The target is an Lrp/AsnC family transcriptional regulator from Actinomycetota.

Target sequence: MITALVFIDADVALIPEVAEQIAALDGVTEVYSVTGRIDLIAVVRVRDHDAVAEVVTLRLNKVPGVKSTETHIAFRAYSSHDLEAAFSLGG

Starting minibinder sequence: GAAYERLSPAEREEYERLEARVYDEHRGEFAAYIADARREFLRAYRRASPGDRERLERVFEAERLVAFVQFLLRFGGPAMRKFVFKRPGS

Modelled complex:
């Protein structure tokens, strides 16, 4: 399994709709938005690099309101759930 | 809603103060959380060509940013939710 972090520049008026549509794509585990700093970050978990390119190029890039994307292959293949688990001990 | 317009200067200043306070209060927890990614980054970085080093730096900064967003969601409280959102995948 490969984890990719996809940074998305989107039409600001459509960010809620873009986030919802991207979160619904196969292989997308979650979508984050930080109003005023970044538009959206999608966490993608798929089997290989070809599957990353498929999700981004054929699906994510075609969501109405997406202006551009930048994809990074993460070091930690399991980070999204591990992050939440690590912080739960603090609560 | 709030996504229609970018933050005003005053709202950005409010966000930056909240961000700094959360980081200052919990920086040790953040550092411990990202330690595995930092270790993997440093290992790869030391062996990489100059060109690959720049790519690896961007990857680590991307991972650090995602971790920090989750950190803000965890520790930022209600005031932070005005600025930071998560939508889980289906």
């Amino acid at each position: 399994m490969i984890t990719a972090l996809v940074f998305i520049d989107a039409d600001v008026a459509l960010i809620p709709e873009v986030a919802e549509q991207i979160a619904a794509l196969d292989g997308v585990t979650e979508v984050y938005s930080v109003t005023g700093r970044i538009d959206l970050i999608a966490v993608v978990r798929v089997r290989d690099h070809d599957a990353v390119a498929e999700v981004v190029t054929l699906r994510l890039n075609k969501v109405p309101g997406v202006k551009s994307t930048e994809t990074h292959i993460a070091f930690r293949a399991y980070s999204s759930h591990d992050l939440e688990a690590a912080f739960s001990l603090g609560g | 809603g709030a996504a229609y317009e970018r933050l005003s200067p005053a709202e950005r200043e409010e966000y930056e103060r909240l961000e700094a306070r959360v980081y200052d209060e919990h920086r040790g927890e953040f550092a411990a959380y990202i330690a595995d990614a930092r270790r993997e980054f440093l290992r790869a970085y030391r062996r990489a060509s100059p060109g690959d080093r720049e790519r690896l730096e961007r990857v680590f900064e991307a991972e650090r940013l995602v971790a920090f967003v989750q950190f803000l969601l965890r520790f930022g409280g209600p005031a932070m939710r005005k600025f930071v959102f998560k939508r889980p995948g289906s």

Nothing here is measured in a lab: both the structures and the verdicts on each edit are computed predictions.

What happens with V84I, at a binder loop position where valine rests against the target's V34?

Prediction: The variant scores above the starting design and becomes the parent sequence. I84 still meets V34, and the binder's F83 gains a backbone hydrogen bond to target T35, although binder Y15 leaves target V34 and R37. The extra carbon probably fills this hydrophobic contact more fully.

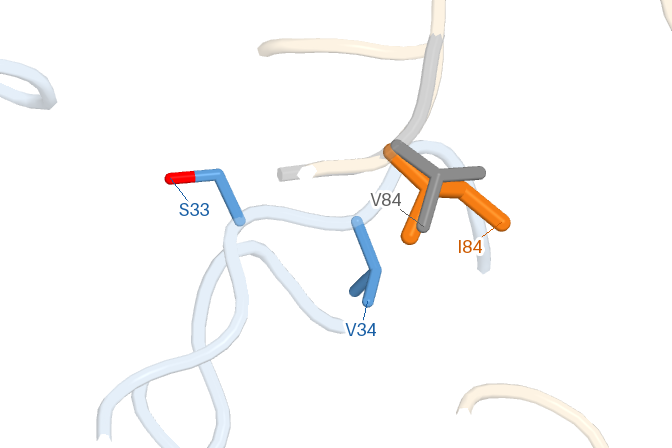
V84I beside target S33 and V34, with the old side chain gray, the new one orange and target residues blue. Throughout, dashed lines are the polar contacts of just the one model drawn; the text counts only contacts that most of the models share.

How do F85N and K86V fare together? In the same binder loop, F85 pairs its backbone with that of target S33, while K86 lies against target E30 and Y32.

Prediction: The pair scores level with the parent sequence, which stays as it is. N85 keeps the backbone pairing and adds a hydrogen bond to S33, and V86 touches the same residues as the lysine. Backbone pairing may matter more here than the particular side chains.

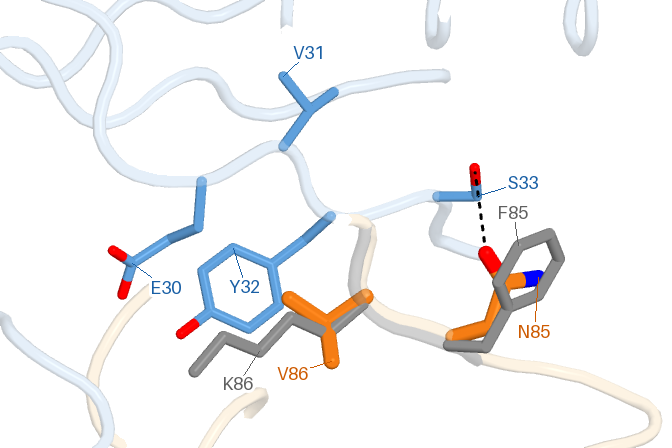
K86V and F85N with target E30, V31, Y32 and S33.

What about A3H with V69W? The backbone of binder A3 hydrogen bonds to target D39, and V69, in the binder's third helix, sits against target Y32 and V34.

Prediction: This round scores far below the parent sequence, and both edits are dropped. H3 only grazes target T35, while W69 meets target V34 and I41 but no longer Y32. Tryptophan may be too bulky for the valine's place, though the lost bond to D39 could also be responsible.

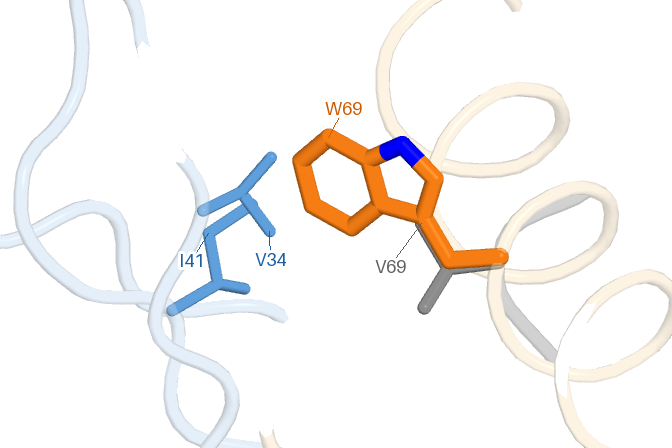
V69W with target V34 and I41.

Suppose the edits are A3N and A37V? Binder A3 has its backbone bond to target D39, and A37, in the binder's second helix, has no lasting contact with the target.

Prediction: Together they score above the parent sequence, and both are carried forward. N3 keeps that bond and adds hydrogen bonds to target S33 and the backbones of V34 and D39. V37 reaches target F75 and R76, while binder L56 loses F75. The small amide seems well matched to these polar groups, but this round alone cannot divide the credit.

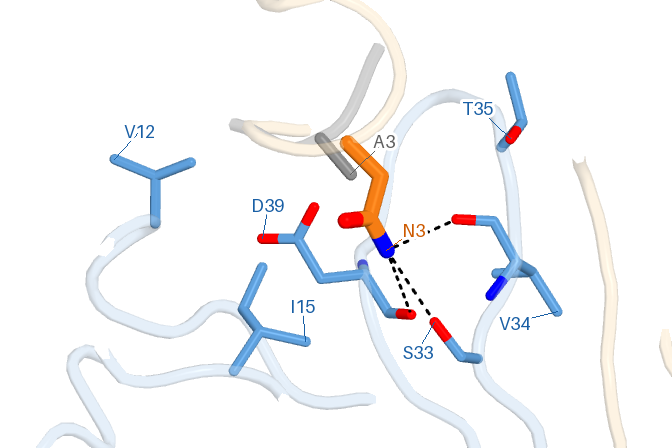
A3N among target residues including S33, V34, T35 and D39.

What follows from L73K and F83H? The binder's L73, in the third helix, leans on target Y32, and its F83, in the fourth, bonds through the backbone to target T35.

Prediction: The result scores far below the parent sequence and is set aside. The binder cannot be placed reliably, so there are no new contacts to read. Replacing two hydrophobic side chains with polar ones may spoil the packing at Y32 or the binder's own fold, and either edit could be the cause.

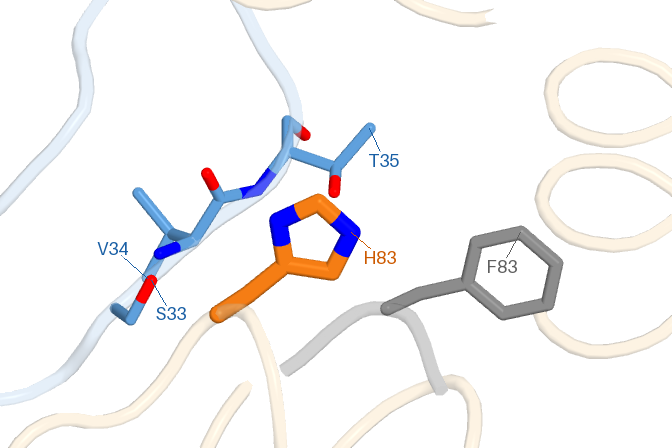
F83H, laid onto the parent sequence's pose, near target S33, V34 and T35.

Does V37M change anything, given that the binder's valine touches target F75 and R76?

Prediction: It scores about even with the parent sequence, so valine stays. M37 touches only R76. Target F75 trades binder F41 for A44, and binder D36 forms a salt bridge with R76, so gains and losses plausibly cancel.

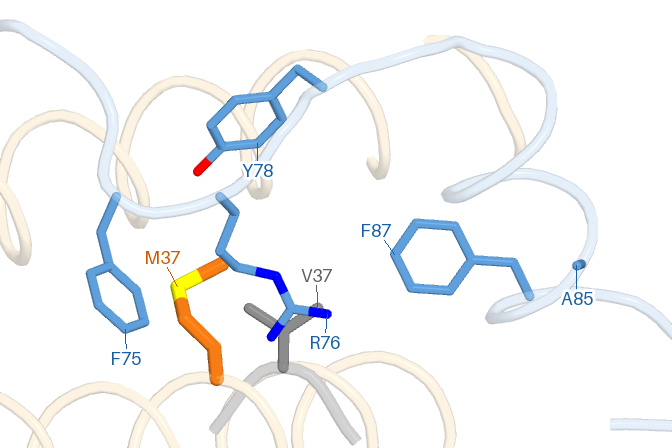
V37M with target residues including F75, R76 and Y78.

Where does I84K land, with lysine replacing the binder loop isoleucine that rests on target V34?

Prediction: Far below the parent sequence, which keeps I84. No dependable bound arrangement emerges. This lone edit suggests that the spot beside V34 needs a hydrophobic side chain, probably because a charged group is costly to take out of water.

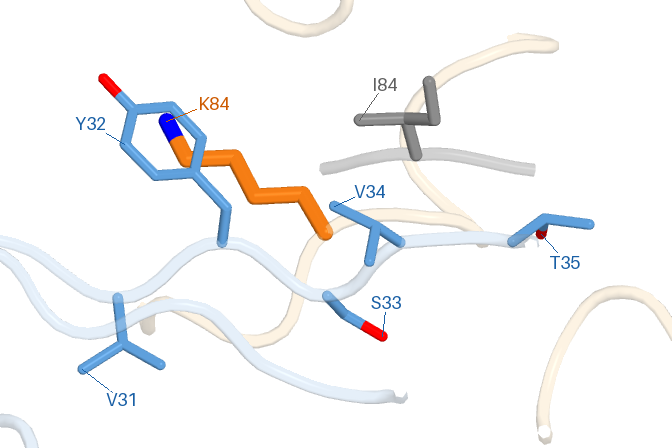
I84K, laid onto the parent sequence's pose, along target V31 to T35.

What comes of R6K and R38K? In the binder's first helix, R6 touches target V12, whereas R38, in the second, has no regular target partner.

Prediction: The variant scores on a par with the parent sequence and is not kept. K6 still touches V12 and K38 stays free, though binder V37 and E40 lose target F75. Both edits preserve a long, positively charged side chain, which likely explains the tolerance.

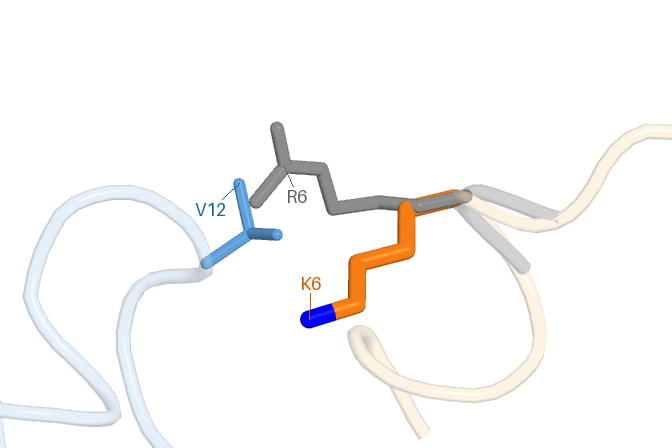
R6K next to target V12.

How does the binder's loop respond to F85H and R87V? F85 touches target S33 and pairs with its backbone. R87 pairs with the backbone of target V31 and lies across target A19, E20 and A23.

Prediction: This pair scores above the parent sequence, and both edits join it. The two backbone pairings survive, and V87 nestles against A19 and V31. Binder S90 gains a hydrogen bond to the V31 backbone, while binder G89 loses its pairing with target T29. Valine favors extended backbones and may suit this small hydrophobic patch, but its effect is not separated from that of H85.

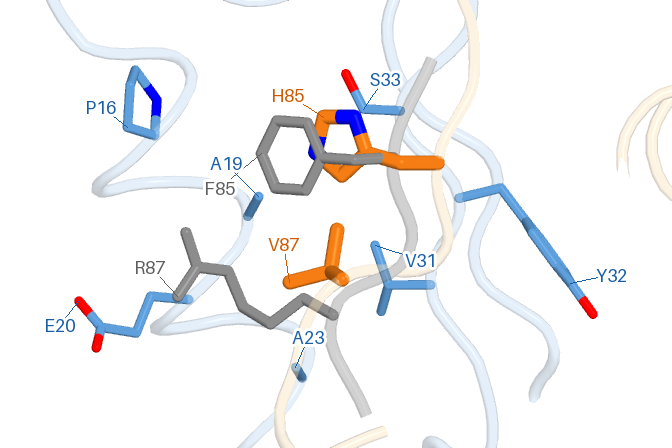
R87V and F85H with target residues including A19, A23, V31 and S33.

What do V37Q and S90I do? Binder V37 now touches target R76, and the binder's last residue, S90, lies against target E30 and V31, hydrogen bonding to the latter's backbone.

Prediction: They score below the parent sequence and are left behind. Q37 merely brushes target R76 and Y78, and I90 shifts to target A24. Isoleucine has no hydroxyl to offer V31, a plausible cost, although looser packing at position 37 may contribute.

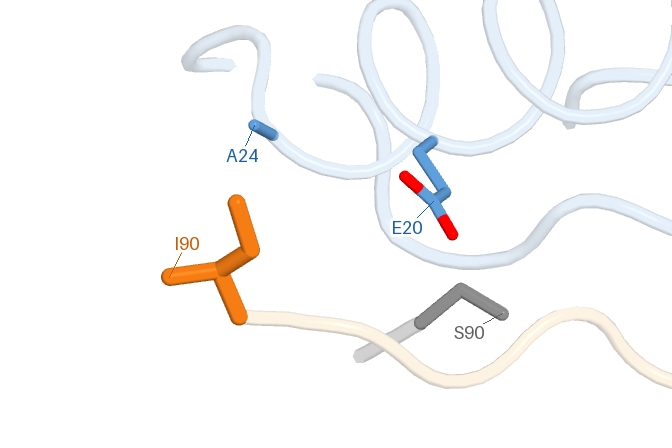
S90I with target E20 and A24.

And Y33D with E63V? Binder Y33, in the second helix, touches target L83 and F87. Binder E63, in the third, meets target L5, A74, F75 and Y78, with hydrogen bonds to Y78 and the F75 backbone.

Prediction: The variant scores much the same as the parent sequence, which is retained. D33 touches target L89, and V63 rests on target L5 and F87 without the glutamate's hydrogen bonds. New packing, including binder V59 on target A74, may compensate.

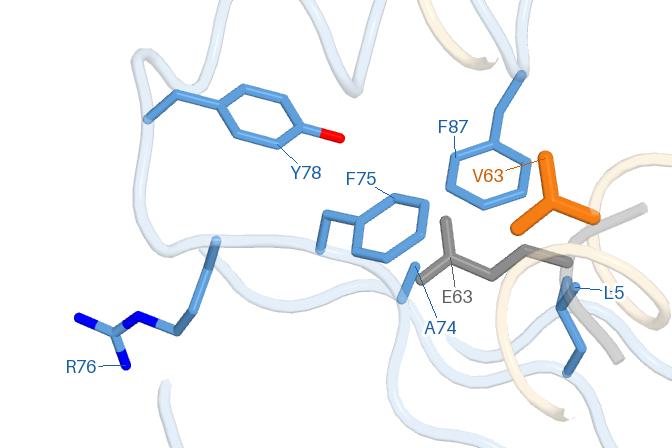
E63V with target residues including L5, F75, Y78 and F87.

What is the effect of F30I and Y33F in the binder's second helix? F30 has no persistent target contact, while Y33 lies against target L83 and F87.

Prediction: This combination scores below the parent sequence, so neither edit stays. I30 likewise finds no partner and F33 keeps both of the tyrosine's, while binder L56 loses target F75. The contacts do not clearly explain the drop; altered packing within the binder is one possibility.

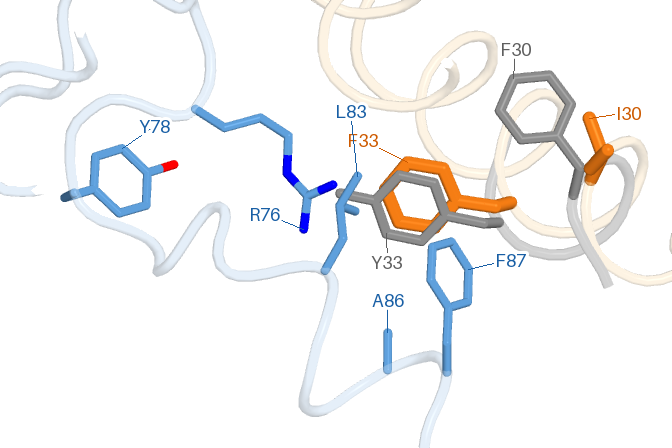
Y33F and F30I with target residues including L83, A86 and F87.

What if the only edit is N3A? The binder's asparagine hydrogen bonds to target S33 and the backbones of V34 and D39.

Prediction: Alanine scores below the parent sequence, and N3 remains. A3 holds only its own backbone bond to D39. With V37 unchanged, this round isolates the asparagine's benefit, which most likely comes from its side-chain hydrogen bonds.

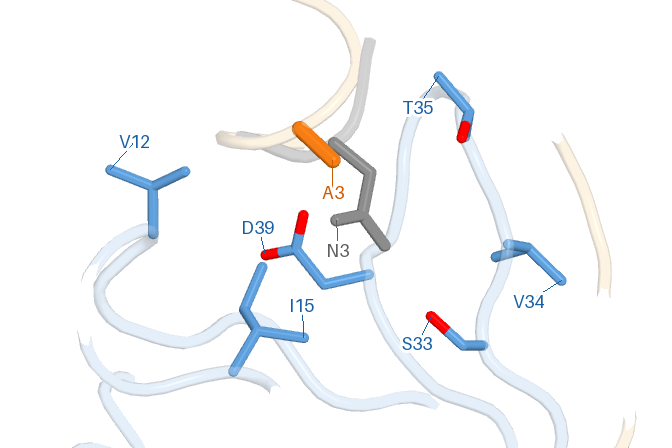
N3A among target residues including S33, V34 and D39.

Next door, how does A2L fare? Binder A2 sits against target V12 and makes a backbone hydrogen bond to target D39.

Prediction: It scores below the parent sequence and is discarded. L2 has only a glancing contact with target T35. Binder G1 loses its backbone bonds to target G36 and R37, and binder N3 loses its bond to target S33. The larger side chain appears to dislodge the start of the chain.

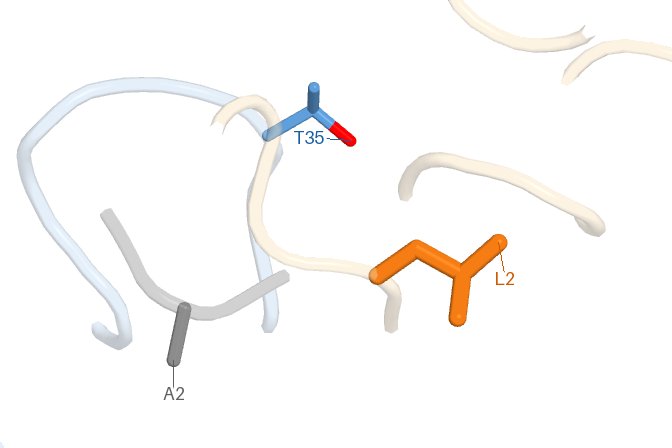
A2L near target T35.

Does F83V matter, when the binder's phenylalanine engages target T35 through a backbone hydrogen bond?

Prediction: Valine scores below the parent sequence, which keeps F83. The bond to T35 persists, but farther along, binder V87 slides from target A19 and V31 to E20 and A23, and binder S90 loses target E30. A large hydrophobic ring at position 83 may help position the loop that follows.

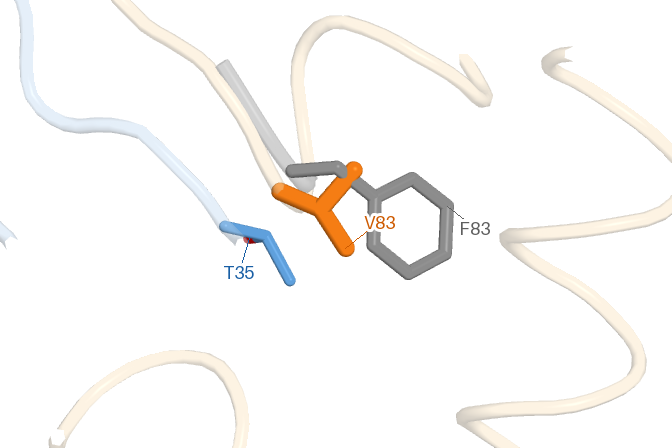
F83V beside target T35.

What of E63D with F83W? Binder E63 touches target L5, A74, F75 and Y78, hydrogen bonding to the last two, and binder F83 has its backbone bond to target T35.

Prediction: The two score roughly level with the parent sequence and are not adopted. D63 loses L5 but keeps the hydrogen bonds, and W83 still bonds to T35. This fits a preference for a large ring at position 83, although the edits could be offsetting each other.

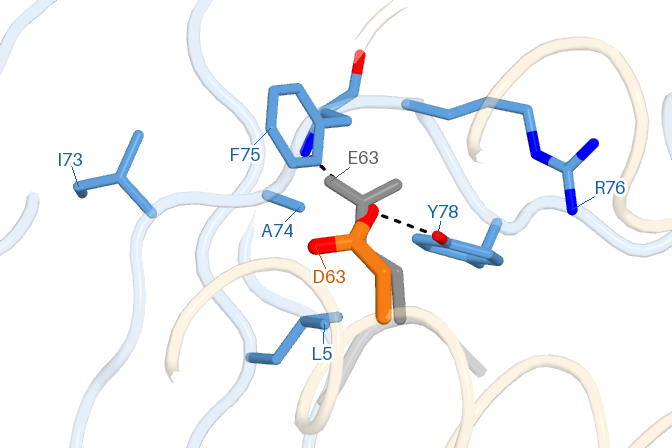
E63D with target residues including L5, A74, F75 and Y78.

How about E63R and I84Y? Binder E63 again starts against target L5, A74, F75 and Y78, and binder I84 against target V34.

Prediction: The variant scores far below the parent sequence and goes no further. R63 retains only L5 and Y78, with neither hydrogen bond. Y84 touches target V34 and T35 and bonds to the T35 backbone. The long, oppositely charged arginine or the bulky tyrosine may fit poorly, and this round cannot tell which.

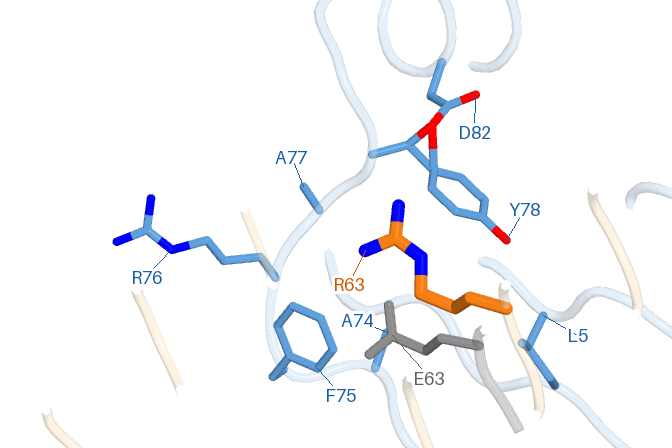
E63R with target residues including L5, F75, R76 and Y78.

What happens with two glutamines, Y33Q and L65Q? Binder Y33 contacts target L83 and F87, and binder L65, in the third helix, leans on target F7.

Prediction: They score about equal to the parent sequence, leaving it unchanged. Q33 has no stable partner, Q65 still lies on F7, and binder V37 regains target F75. The tyrosine's contacts seem dispensable, and glutamine's methylene groups may stand in for leucine.

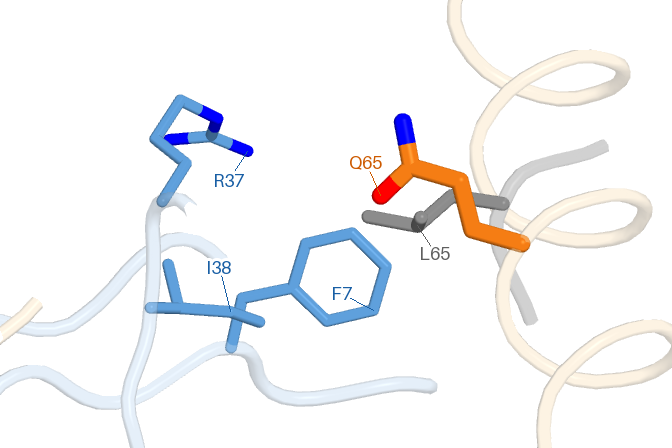
L65Q with target F7, R37 and I38.

Does reversing a charge with R74D register? This arginine in the binder's third helix makes no consistent contact with the target.

Prediction: It scores neither clearly above nor below the parent sequence, and R74 stays. D74 also has no partner, and binder Y33 loses target F87. The charge probably matters little because it sits outside the contact surface.

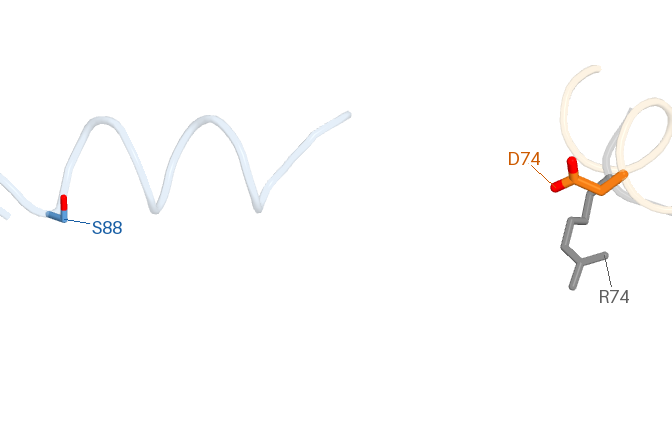
R74D with target S88.

The best design overall carries A3N, A37V, V84I, F85H and R87V. It scores far above the starting design, and its interface is predicted with confidence.

Final sequence: GANYERLSPAEREEYERLEARVYDEHRGEFAAYIADVRREFLRAYRRASPGDRERLERVFEAERLVAFVQFLLRFGGPAMRKFIHKVPGS

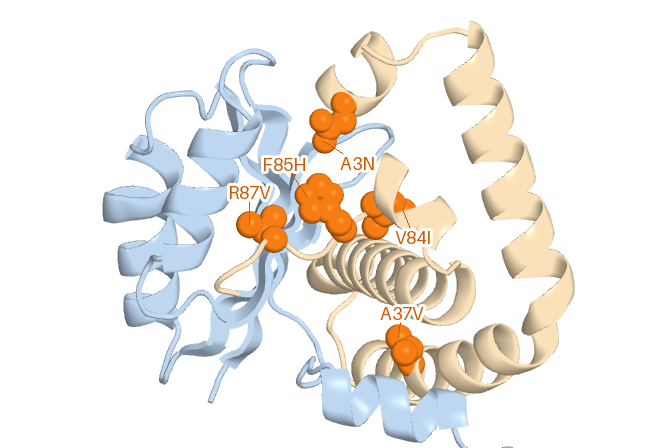
The whole final complex, with the target pale blue, the binder pale orange and side chains that differ from the start as orange spheres.

What, then, does this target want from a binder? The predictions favor a close fit along the target's stretch from V31 to D39. Binder positions 85 and 87 pair their backbones with target S33 and V31, with histidine and valine favored as a combination. Isoleucine is preferred at binder position 84, against target V34, and a large hydrophobic ring at 83. At the binder's other end, the favored residues are a small alanine at 2 and an asparagine at 3, which hydrogen bonds to target S33, V34 and D39.

The binder's third helix supplies much of the modelled hydrophobic packing: V66 on target L5, F7 and I41, V69 and L73 on target Y32, and L56 and V59 on target F75. There is more freedom at binder positions 6, 38 and 74, and positions 33, 37, 63, 65 and 86 each accept some substitutions, mostly tested in pairs.

The predictions argue against lysine at binder position 84, leucine at 2, alanine at 3 and valine at 83. With less certainty, because each comes with a second edit, they also discourage A3H, V69W, L73K, F83H, E63R and I84Y, and more mildly the pairs V37Q with S90I and F30I with Y33F.